The target is a DUF3558 domain-containing protein from a Vulcanimicrobiota bacterium, possibly just one domain of it. The binder is an 89-residue minibinder.

Target sequence: MMRRIAGLLALLLSACTPPSPAPKDWHAIAGETDAWSSGSGTRLQEYRLTATPFSGGLQDLASQVTIDVLTRHRGARLEGSTPLQSCPGAAGVARFRLPGERRLDEAFSVRRGHAVRVTYVHPAGITGDPAALEAMKSSLCALTAGVPNQ

Starting binder: MSKTLEKVIEELEKKAEENADEESNSITYEYKGFTLTSYLIEEDDGDEPPFYVFVLKDENGNIVEAGSADSLEDIGEVVVEVNEEYANQ

Folding the sequences together gives this model.
Amino acid sequence: MMRRIAGLLALLLSACTPPSPAPKDWHAIAGETDAWSSGSGTRLQEYRLTATPFSGGLQDLASQVTIDVLTRHRGARLEGSTPLQSCPGAAGVARFRLPGERRLDEAFSVRRGHAVRVTYVHPAGITGDPAALEAMKSSLCALTAGVPNQ
Amino acid sequence: MSKTLEKVIEELEKKAEENADEESNSITYEYKGFTLTSYLIEEDDGDEPPFYVFVLKDENGNIVEAGSADSLEDIGEVVVEVNEEYANQ
């Protein structure tokens, strides 16, 4: 009895791993960590979560995000940058127009010495899939997404 | 092309020449309280033409414009046009 209870506690501790940061009902991208997709072809959506060491403030991170996106995406243009109002802990969102009728939304925050970043690429004709927008809010407003859970 | 724009482009090209001599791929240029930073991006395969990434900030450090461009002339146009839009608000 007591050994089985101890085994259940060990299983419960394993089950206390943070919930998946994935957008609801999206599919993991094979061979990639913390990346998911929905749809296909011209309606393909991609969502990626990263966390990397960072010692600057939110404004410094906004500058780094902007340069990183523009360097990786030739022909991209920043359309706007705003605070993420649903997250009172000072997160930002930068939106970019990409070639090929696509947009990239980069949401970011500085948490516990890390830059937490969400990259959401979607067709230009949508404002955002609710599943991706909710996952973005959850990841940036809570320190569950890969930031020192090790 | 206006005299102001011609001068901005000349100054950007001069800074790009100076950076080539100093092994730096970034330009910092100030225009009427705005700060421009621009980077030359070269692809590793060598067959793609290089391009510029630019970020323009206001006097408070807020990004007011950013993108990629194929020439410093295009960047100069952005710097002048965006500043004029700010001045007319």

The target's site comprises a helix (Gln59 to Thr71), a loop (His73 to Ala76) and a strand (Arg77 and Leu78). The binder lays its sheet against the helix and pairs its fourth strand with the target's backbone. All structures and binding changes here come from a prediction model, not from measurement. Each step alters the baseline, the best binder so far.

## Step 1: Phe51 and Gly61

With tyrosine in place of Phe51 and alanine in place of Gly61, the binder ranks lower. Either ring rests against target Arg74, and position 61 still only grazes target Gln59, so the contacts leave the drop unexplained.

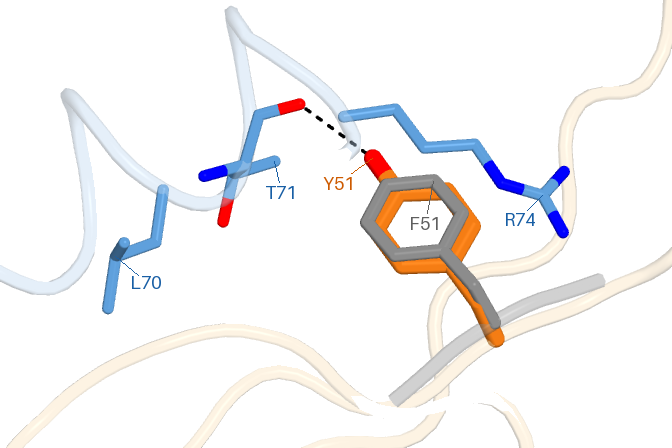
Tyrosine in place of Phe51 near target Leu70, Thr71 and Arg74, with the old side chain gray, the new orange and the target blue. Only one of the repeated predictions is pictured each time, with dashes for its possible hydrogen bonds; the text follows the consensus of the predictions, so the two can differ.

## Step 2: Glu48

Aspartate in place of Glu48 is predicted to be neutral. Both acids merely brush target Arg74, so shortening this loop side chain probably costs little. The baseline stays.

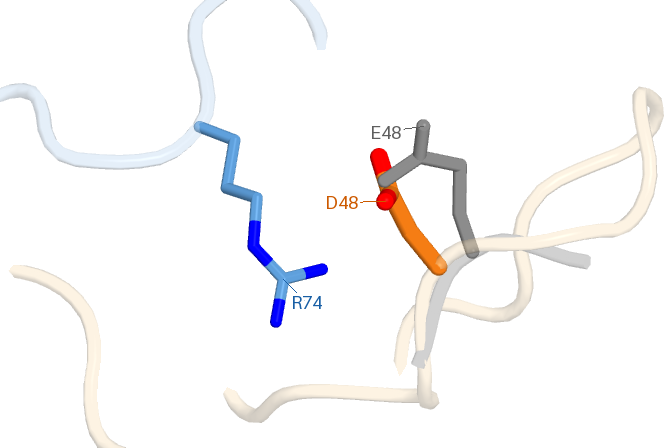
Aspartate in place of Glu48, beside target Arg74.

## Step 3: Ala66 and Gly67

Leucine in place of Ala66 with valine in place of Gly67 is strongly disfavored by the calculation, which finds no reliable complex. Ala66 normally shares a backbone hydrogen bond with target Leu78 and nestles against it. Added bulk may hold the strands apart.

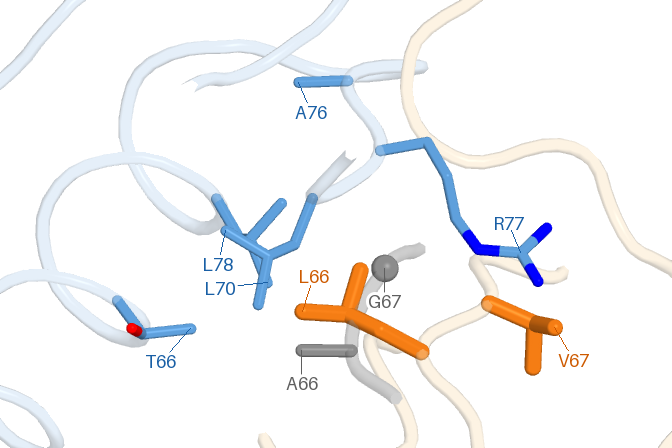
Leucine in place of Ala66 and valine in place of Gly67, overlaid on the baseline pose near target Leu70, Arg77 and Leu78.

## Step 4: Gly61 and Gly67

Tyrosine in place of Gly61 and proline in place of Gly67 rank far lower, with no dependable pose. The glycines lightly touch the target, at Gln59 and around Ala76 respectively. Proline lacks an amide hydrogen and could distort the pairing strand, though tyrosine may contribute.

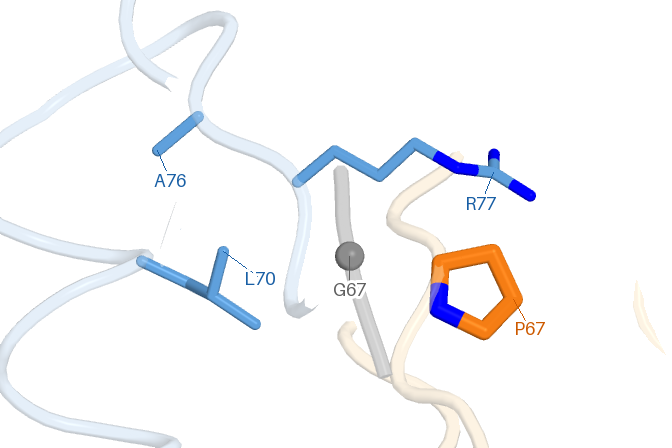
Proline in place of Gly67, near target Leu70, Ala76 and Arg77.

## Step 5: Ile41, Phe51 and Glu65

Methionine in place of Ile41, leucine in place of Phe51 and arginine in place of Glu65 are predicted to be highly deleterious. The original residues meet target Thr71, Arg74 and Arg77 respectively, the last through a salt bridge. No trustworthy pose emerges, and repulsion between arginines is one possible cause.

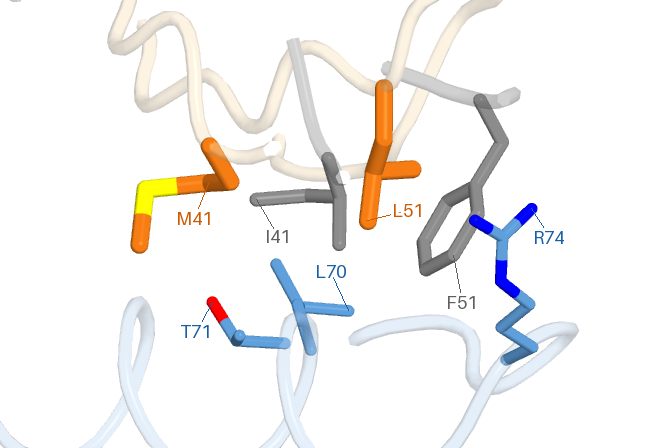
Leucine in place of Phe51 and methionine in place of Ile41, near target Thr71 and Arg74.

## Step 6: Asn25, Ser71 and Val78

The calculation favors histidine in place of Asn25, glutamate in place of Ser71 and alanine in place of Val78, and all three enter the baseline. None holds a steady target contact before or after. Binder Phe51 gains contact with target Thr71, so the benefit may be indirect.

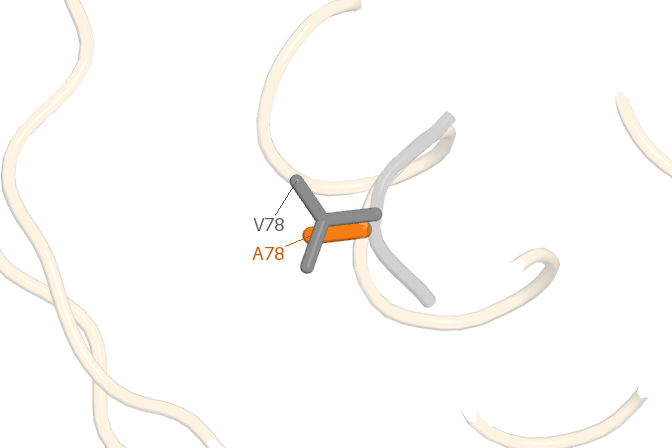
Alanine in place of binder Val78, with no target residue close enough to draw.

## Step 7: Pro49 and Phe51

Given glutamate in place of Pro49 and valine in place of Phe51, the binder is predicted to bind more weakly. Position 49 keeps its backbone hydrogen bond to target Arg74, but the smaller valine misses target Thr71. Binder Ala66 and Ser68 lose their hydrogen bonds, which a new salt bridge from binder Glu48 to Arg74 apparently cannot offset.

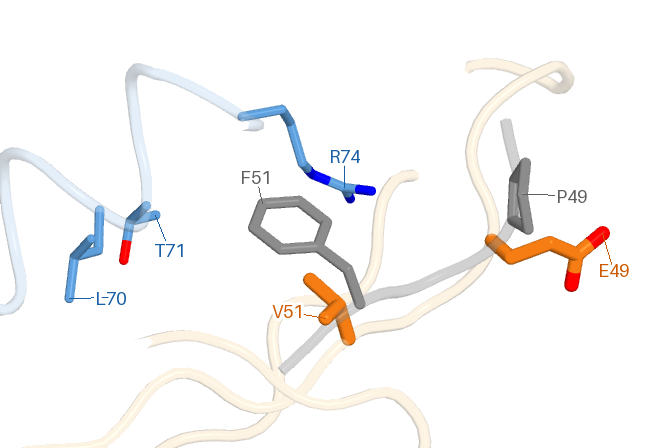
Valine in place of Phe51 and glutamate in place of Pro49, near target Thr71 and Arg74.

## Step 8: Phe51 and Ser68

Tyrosine in place of Phe51 plus isoleucine in place of Ser68 ranks lower. Serine hydrogen-bonds to the backbone of target Gly75 and Ala76, whereas isoleucine, branched and without a hydroxyl, makes neither bond. Tyrosine misses target Thr71, and binder Ala66 parts from target Leu78, suggesting loosened strand pairing.

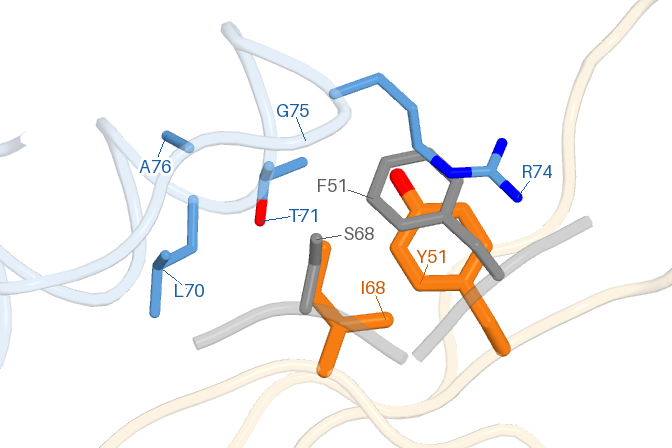
Isoleucine in place of Ser68 and tyrosine in place of Phe51, near target Arg74, Gly75 and Ala76.

## Step 9: Ala66

Valine in place of Ala66 is predicted to be severely deleterious, leaving no credible pose. This lone replacement isolates the position. Valine usually suits strands, so the likely problem is space: alanine's methyl fits beside target Leu78, where two more carbons may not.

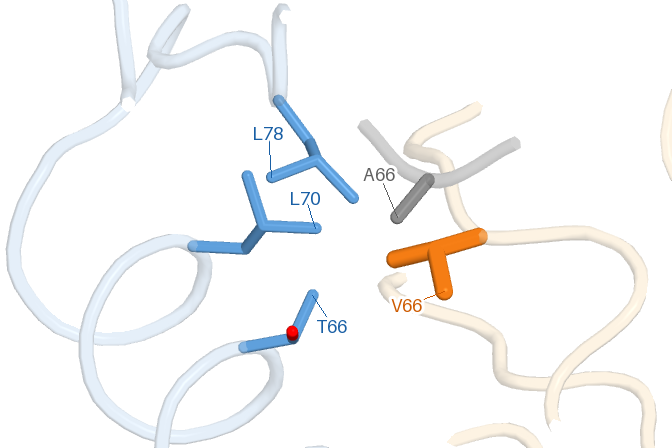
Valine in place of Ala66, near target Thr66, Leu70 and Leu78.

## Step 10: Glu65

Aspartate in place of Glu65 is predicted to be beneficial and joins the baseline. In the preceding baseline, glutamate no longer has a steady target contact. The shorter acid restores the salt bridge to target Arg77, perhaps by positioning its charge better. Binder Gly61 and Ala66 gain backbone hydrogen bonds to target Gln59 and Arg77, although binder Phe51 leaves target Thr71.

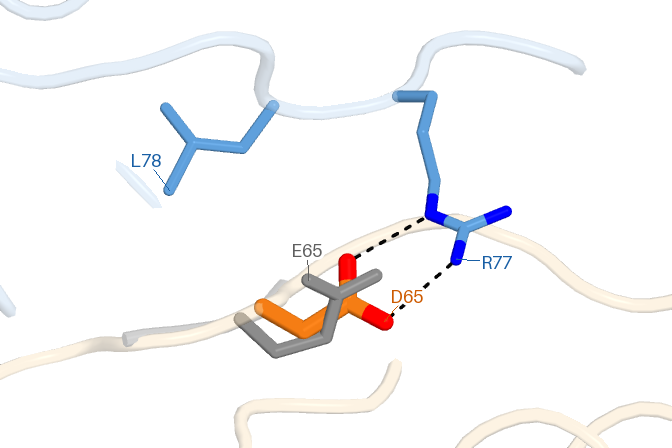
Aspartate in place of Glu65, beside target Arg77 and Leu78.

## Step 11: Tyr39, Val55 and Ala66

Glutamate in place of Tyr39, serine in place of Val55 and leucine in place of Ala66 rank far lower, without a reliable pose. Tyr39 covers target Ile67 and Val55 skims it, so polar replacements probably suit that patch poorly. Enlarging Ala66 could also suffice to explain the loss.

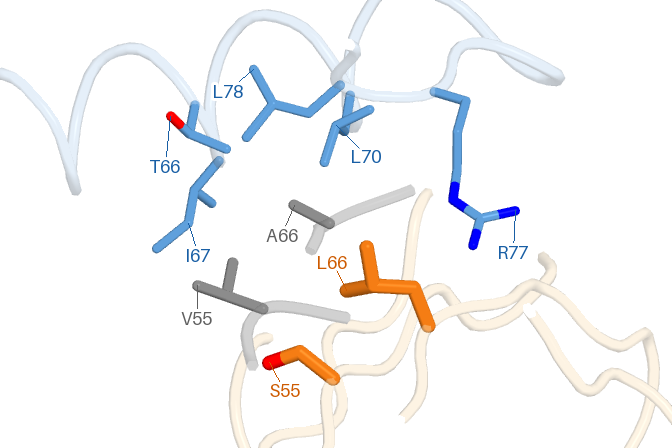
Leucine in place of Ala66 and serine in place of Val55, overlaid on the baseline pose near target Thr66, Ile67 and Leu78.

## Step 12: Glu48

Isoleucine in place of Glu48 leaves the ranking about level, and the baseline stands. Either residue only skims target Arg74, suggesting that charge matters little here. Elsewhere, binder Ile63 gains contact with target Ala62, while binder Gly61 loses its bond to target Gln59.

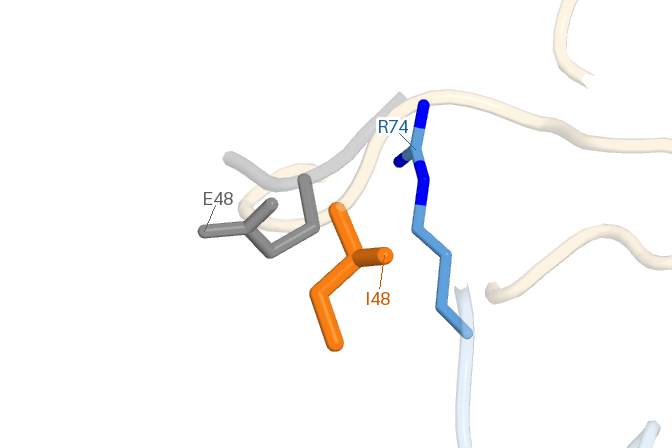
Isoleucine in place of Glu48, beside target Arg74.

## Step 13: Phe51, Phe54 and Ser68

The calculation strongly disfavors asparagine in place of Phe51, histidine in place of Phe54 and aspartate in place of Ser68. Position 51 largely withdraws from target Arg74, and position 54 stays marginal. Aspartate, a poor partner for backbone carbonyls, loses serine's bonds to target Gly75 and Ala76. The salt bridge to target Arg77 and backbone bond to Leu78 also vanish, despite extra contacts along the helix.

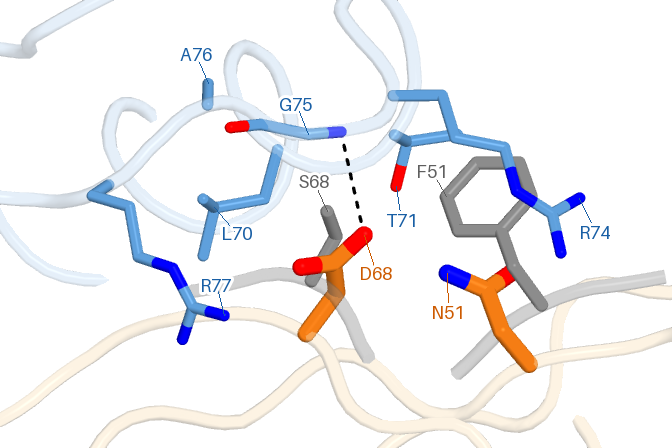
Aspartate in place of Ser68 and asparagine in place of Phe51, near target Arg74, Gly75 and Ala76.

## Step 14: Pro49, Asn62 and Asp65

Together, glutamate in place of Pro49, aspartate in place of Asn62 and serine in place of Asp65 are predicted to be neutral and are not kept. Position 49 retains its backbone bond, but serine gives up the salt bridge to target Arg77. New contacts may compensate: binder Asp62 hydrogen-bonds to target Gln59, and binder Phe51 regains target Thr71.

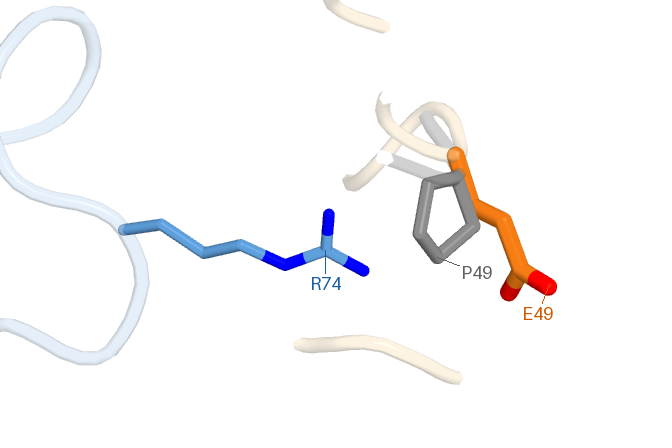
Glutamate in place of Pro49, beside target Arg74.

## Step 15: Ile63 and Ala66

With valine in place of Ile63 and arginine in place of Ala66, the binder ranks far lower and has no convincing pose. Ile63 normally leans on target Thr66, which valine might reach less well. Arginine probably crowds the space beside target Leu78.

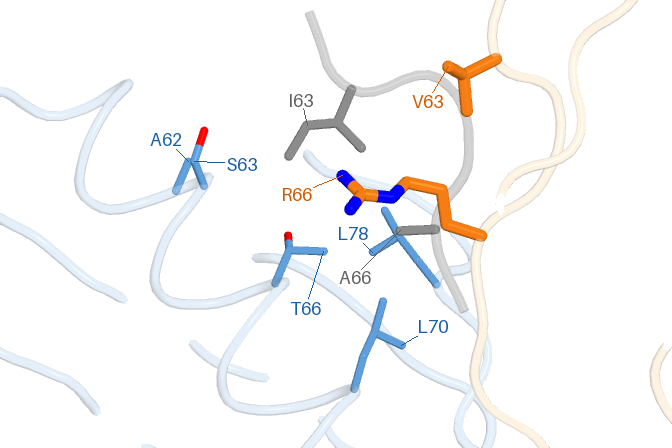
Arginine in place of Ala66 and valine in place of Ile63, near target Thr66, Leu70 and Leu78.

## Step 16: Glu43 and Asp65

Isoleucine in place of Glu43 and tyrosine in place of Asp65 are predicted to be deleterious. Each removes a salt bridge, to target Arg74 and Arg77 respectively. Binder Ser68 also loses its backbone bond to target Ala76, and added hydrophobic contact with the helix seems insufficient compensation.

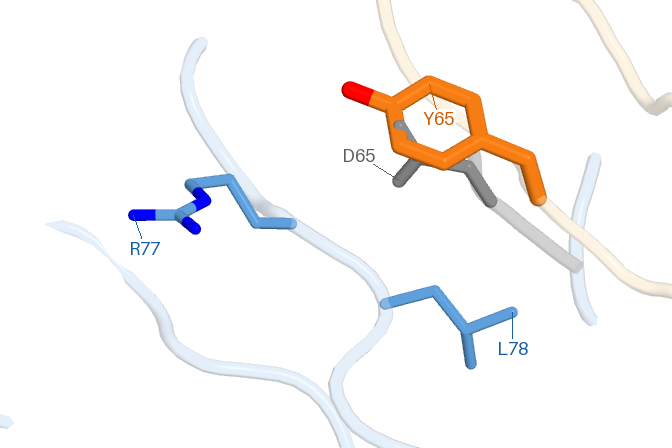
Tyrosine in place of Asp65, near target Arg77 and Leu78.

## Step 17: Ile41, Asp65 and Ser68

A binder with leucine in place of Ile41, asparagine in place of Asp65 and asparagine in place of Ser68 is predicted to bind much more weakly. Leucine still meets target Thr71, but uncharged Asn65 forfeits the salt bridge to target Arg77. Asn68 bonds to the backbone of target Leu70, His73 and Gly75, yet loses the pairing with Ala76. Additional hydrogen bonds may not make up for that pairing.

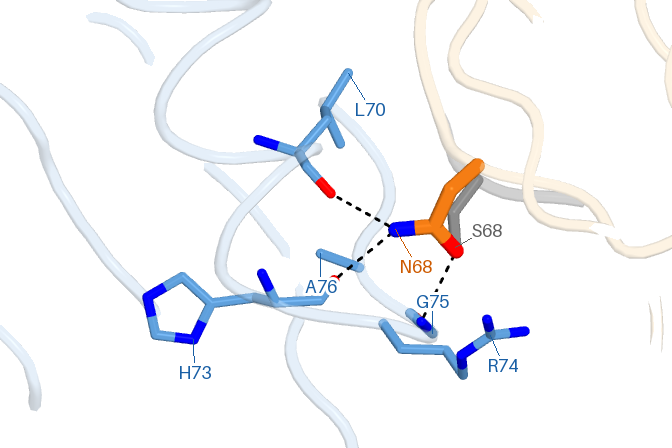
Asparagine in place of Ser68, near target Leu70, His73, Gly75 and Ala76.

## Step 18: Glu48, Phe54 and Ala66

Aspartate in place of Glu48, tyrosine in place of Phe54 and valine in place of Ala66 are heavily disfavored by the calculation, and no dependable complex results. Glu48 and Phe54 have only glancing target contacts. Valine beside target Leu78 is the likeliest cause, given step 9.

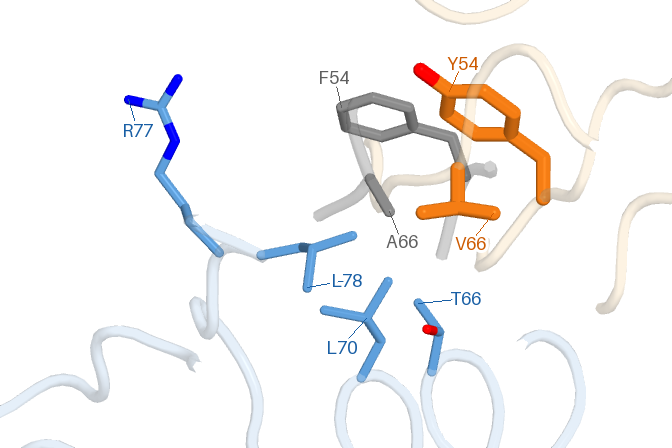
Valine in place of Ala66 and tyrosine in place of Phe54, near target Leu70, Arg77 and Leu78.

## Step 19: Gly67 and Ala69

Alanine in place of Gly67 with valine in place of Ala69 ranks higher and becomes the baseline. Alanine's methyl rests against target Arg77, which glycine only grazes, while position 69 remains without steady contact. Binder Ser68 settles against target Leu70 and Arg74, and Phe51 regains target Thr71, though binder Ala66 loses its bond to Arg77. Both replacements may steady the strand, but their contributions cannot be separated.

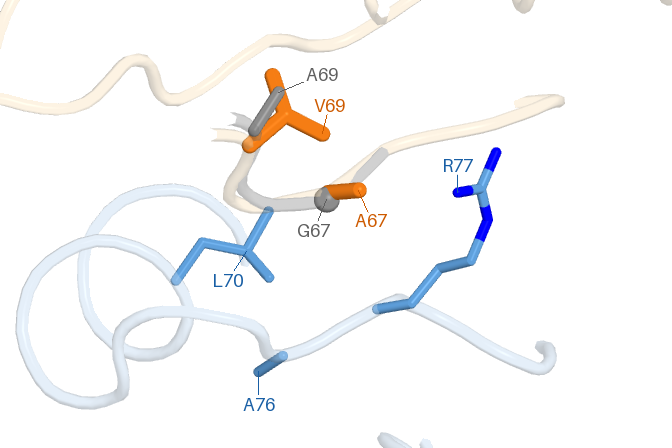
Alanine in place of Gly67 and valine in place of Ala69, near target Leu70, Ala76 and Arg77.

## What the target wants

The best design comes from step 19 and carries His25, Asp65, Ala67, Val69, Glu71 and Ala78. It ranks far higher than the start, with a confidently predicted interface.

Final binder: MSKTLEKVIEELEKKAEENADEESHSITYEYKGFTLTSYLIEEDDGDEPPFYVFVLKDENGNIVDAASVDELEDIGEAVVEVNEEYANQ

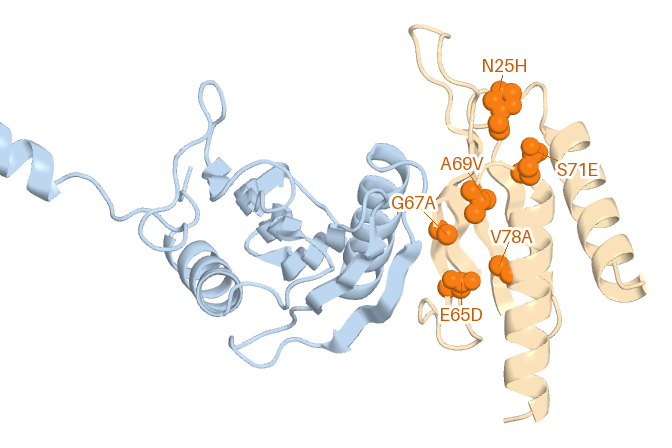
The final complex, with the target pale blue, the binder pale orange and the side chains that differ from the start as orange spheres.

The predictions favor close strand pairing through small binder residues: alanine at 66 against target Leu78, alanine at 67 (tested alongside Val69) against Arg77, and serine at 68 bonding to Gly75 and Ala76. Binder Asp65 and Asp70 supply acidic partners for target Arg77 and Arg74, with aspartate preferred to glutamate at 65.

Over the target's helix, the favored design keeps binder Tyr39 on Ile67, Val53 on Leu70, and Ile41 and Phe51 on Thr71, while binder Lys57 hydrogen-bonds to Ser63. Binder position 48 appears tolerant.

Above all, the predictions argue against enlarging Ala66. On evidence from combined replacements only, they also discourage valine or proline at 67, replacing Phe51 or Ser68, and removing the charge at 65 without compensating contacts.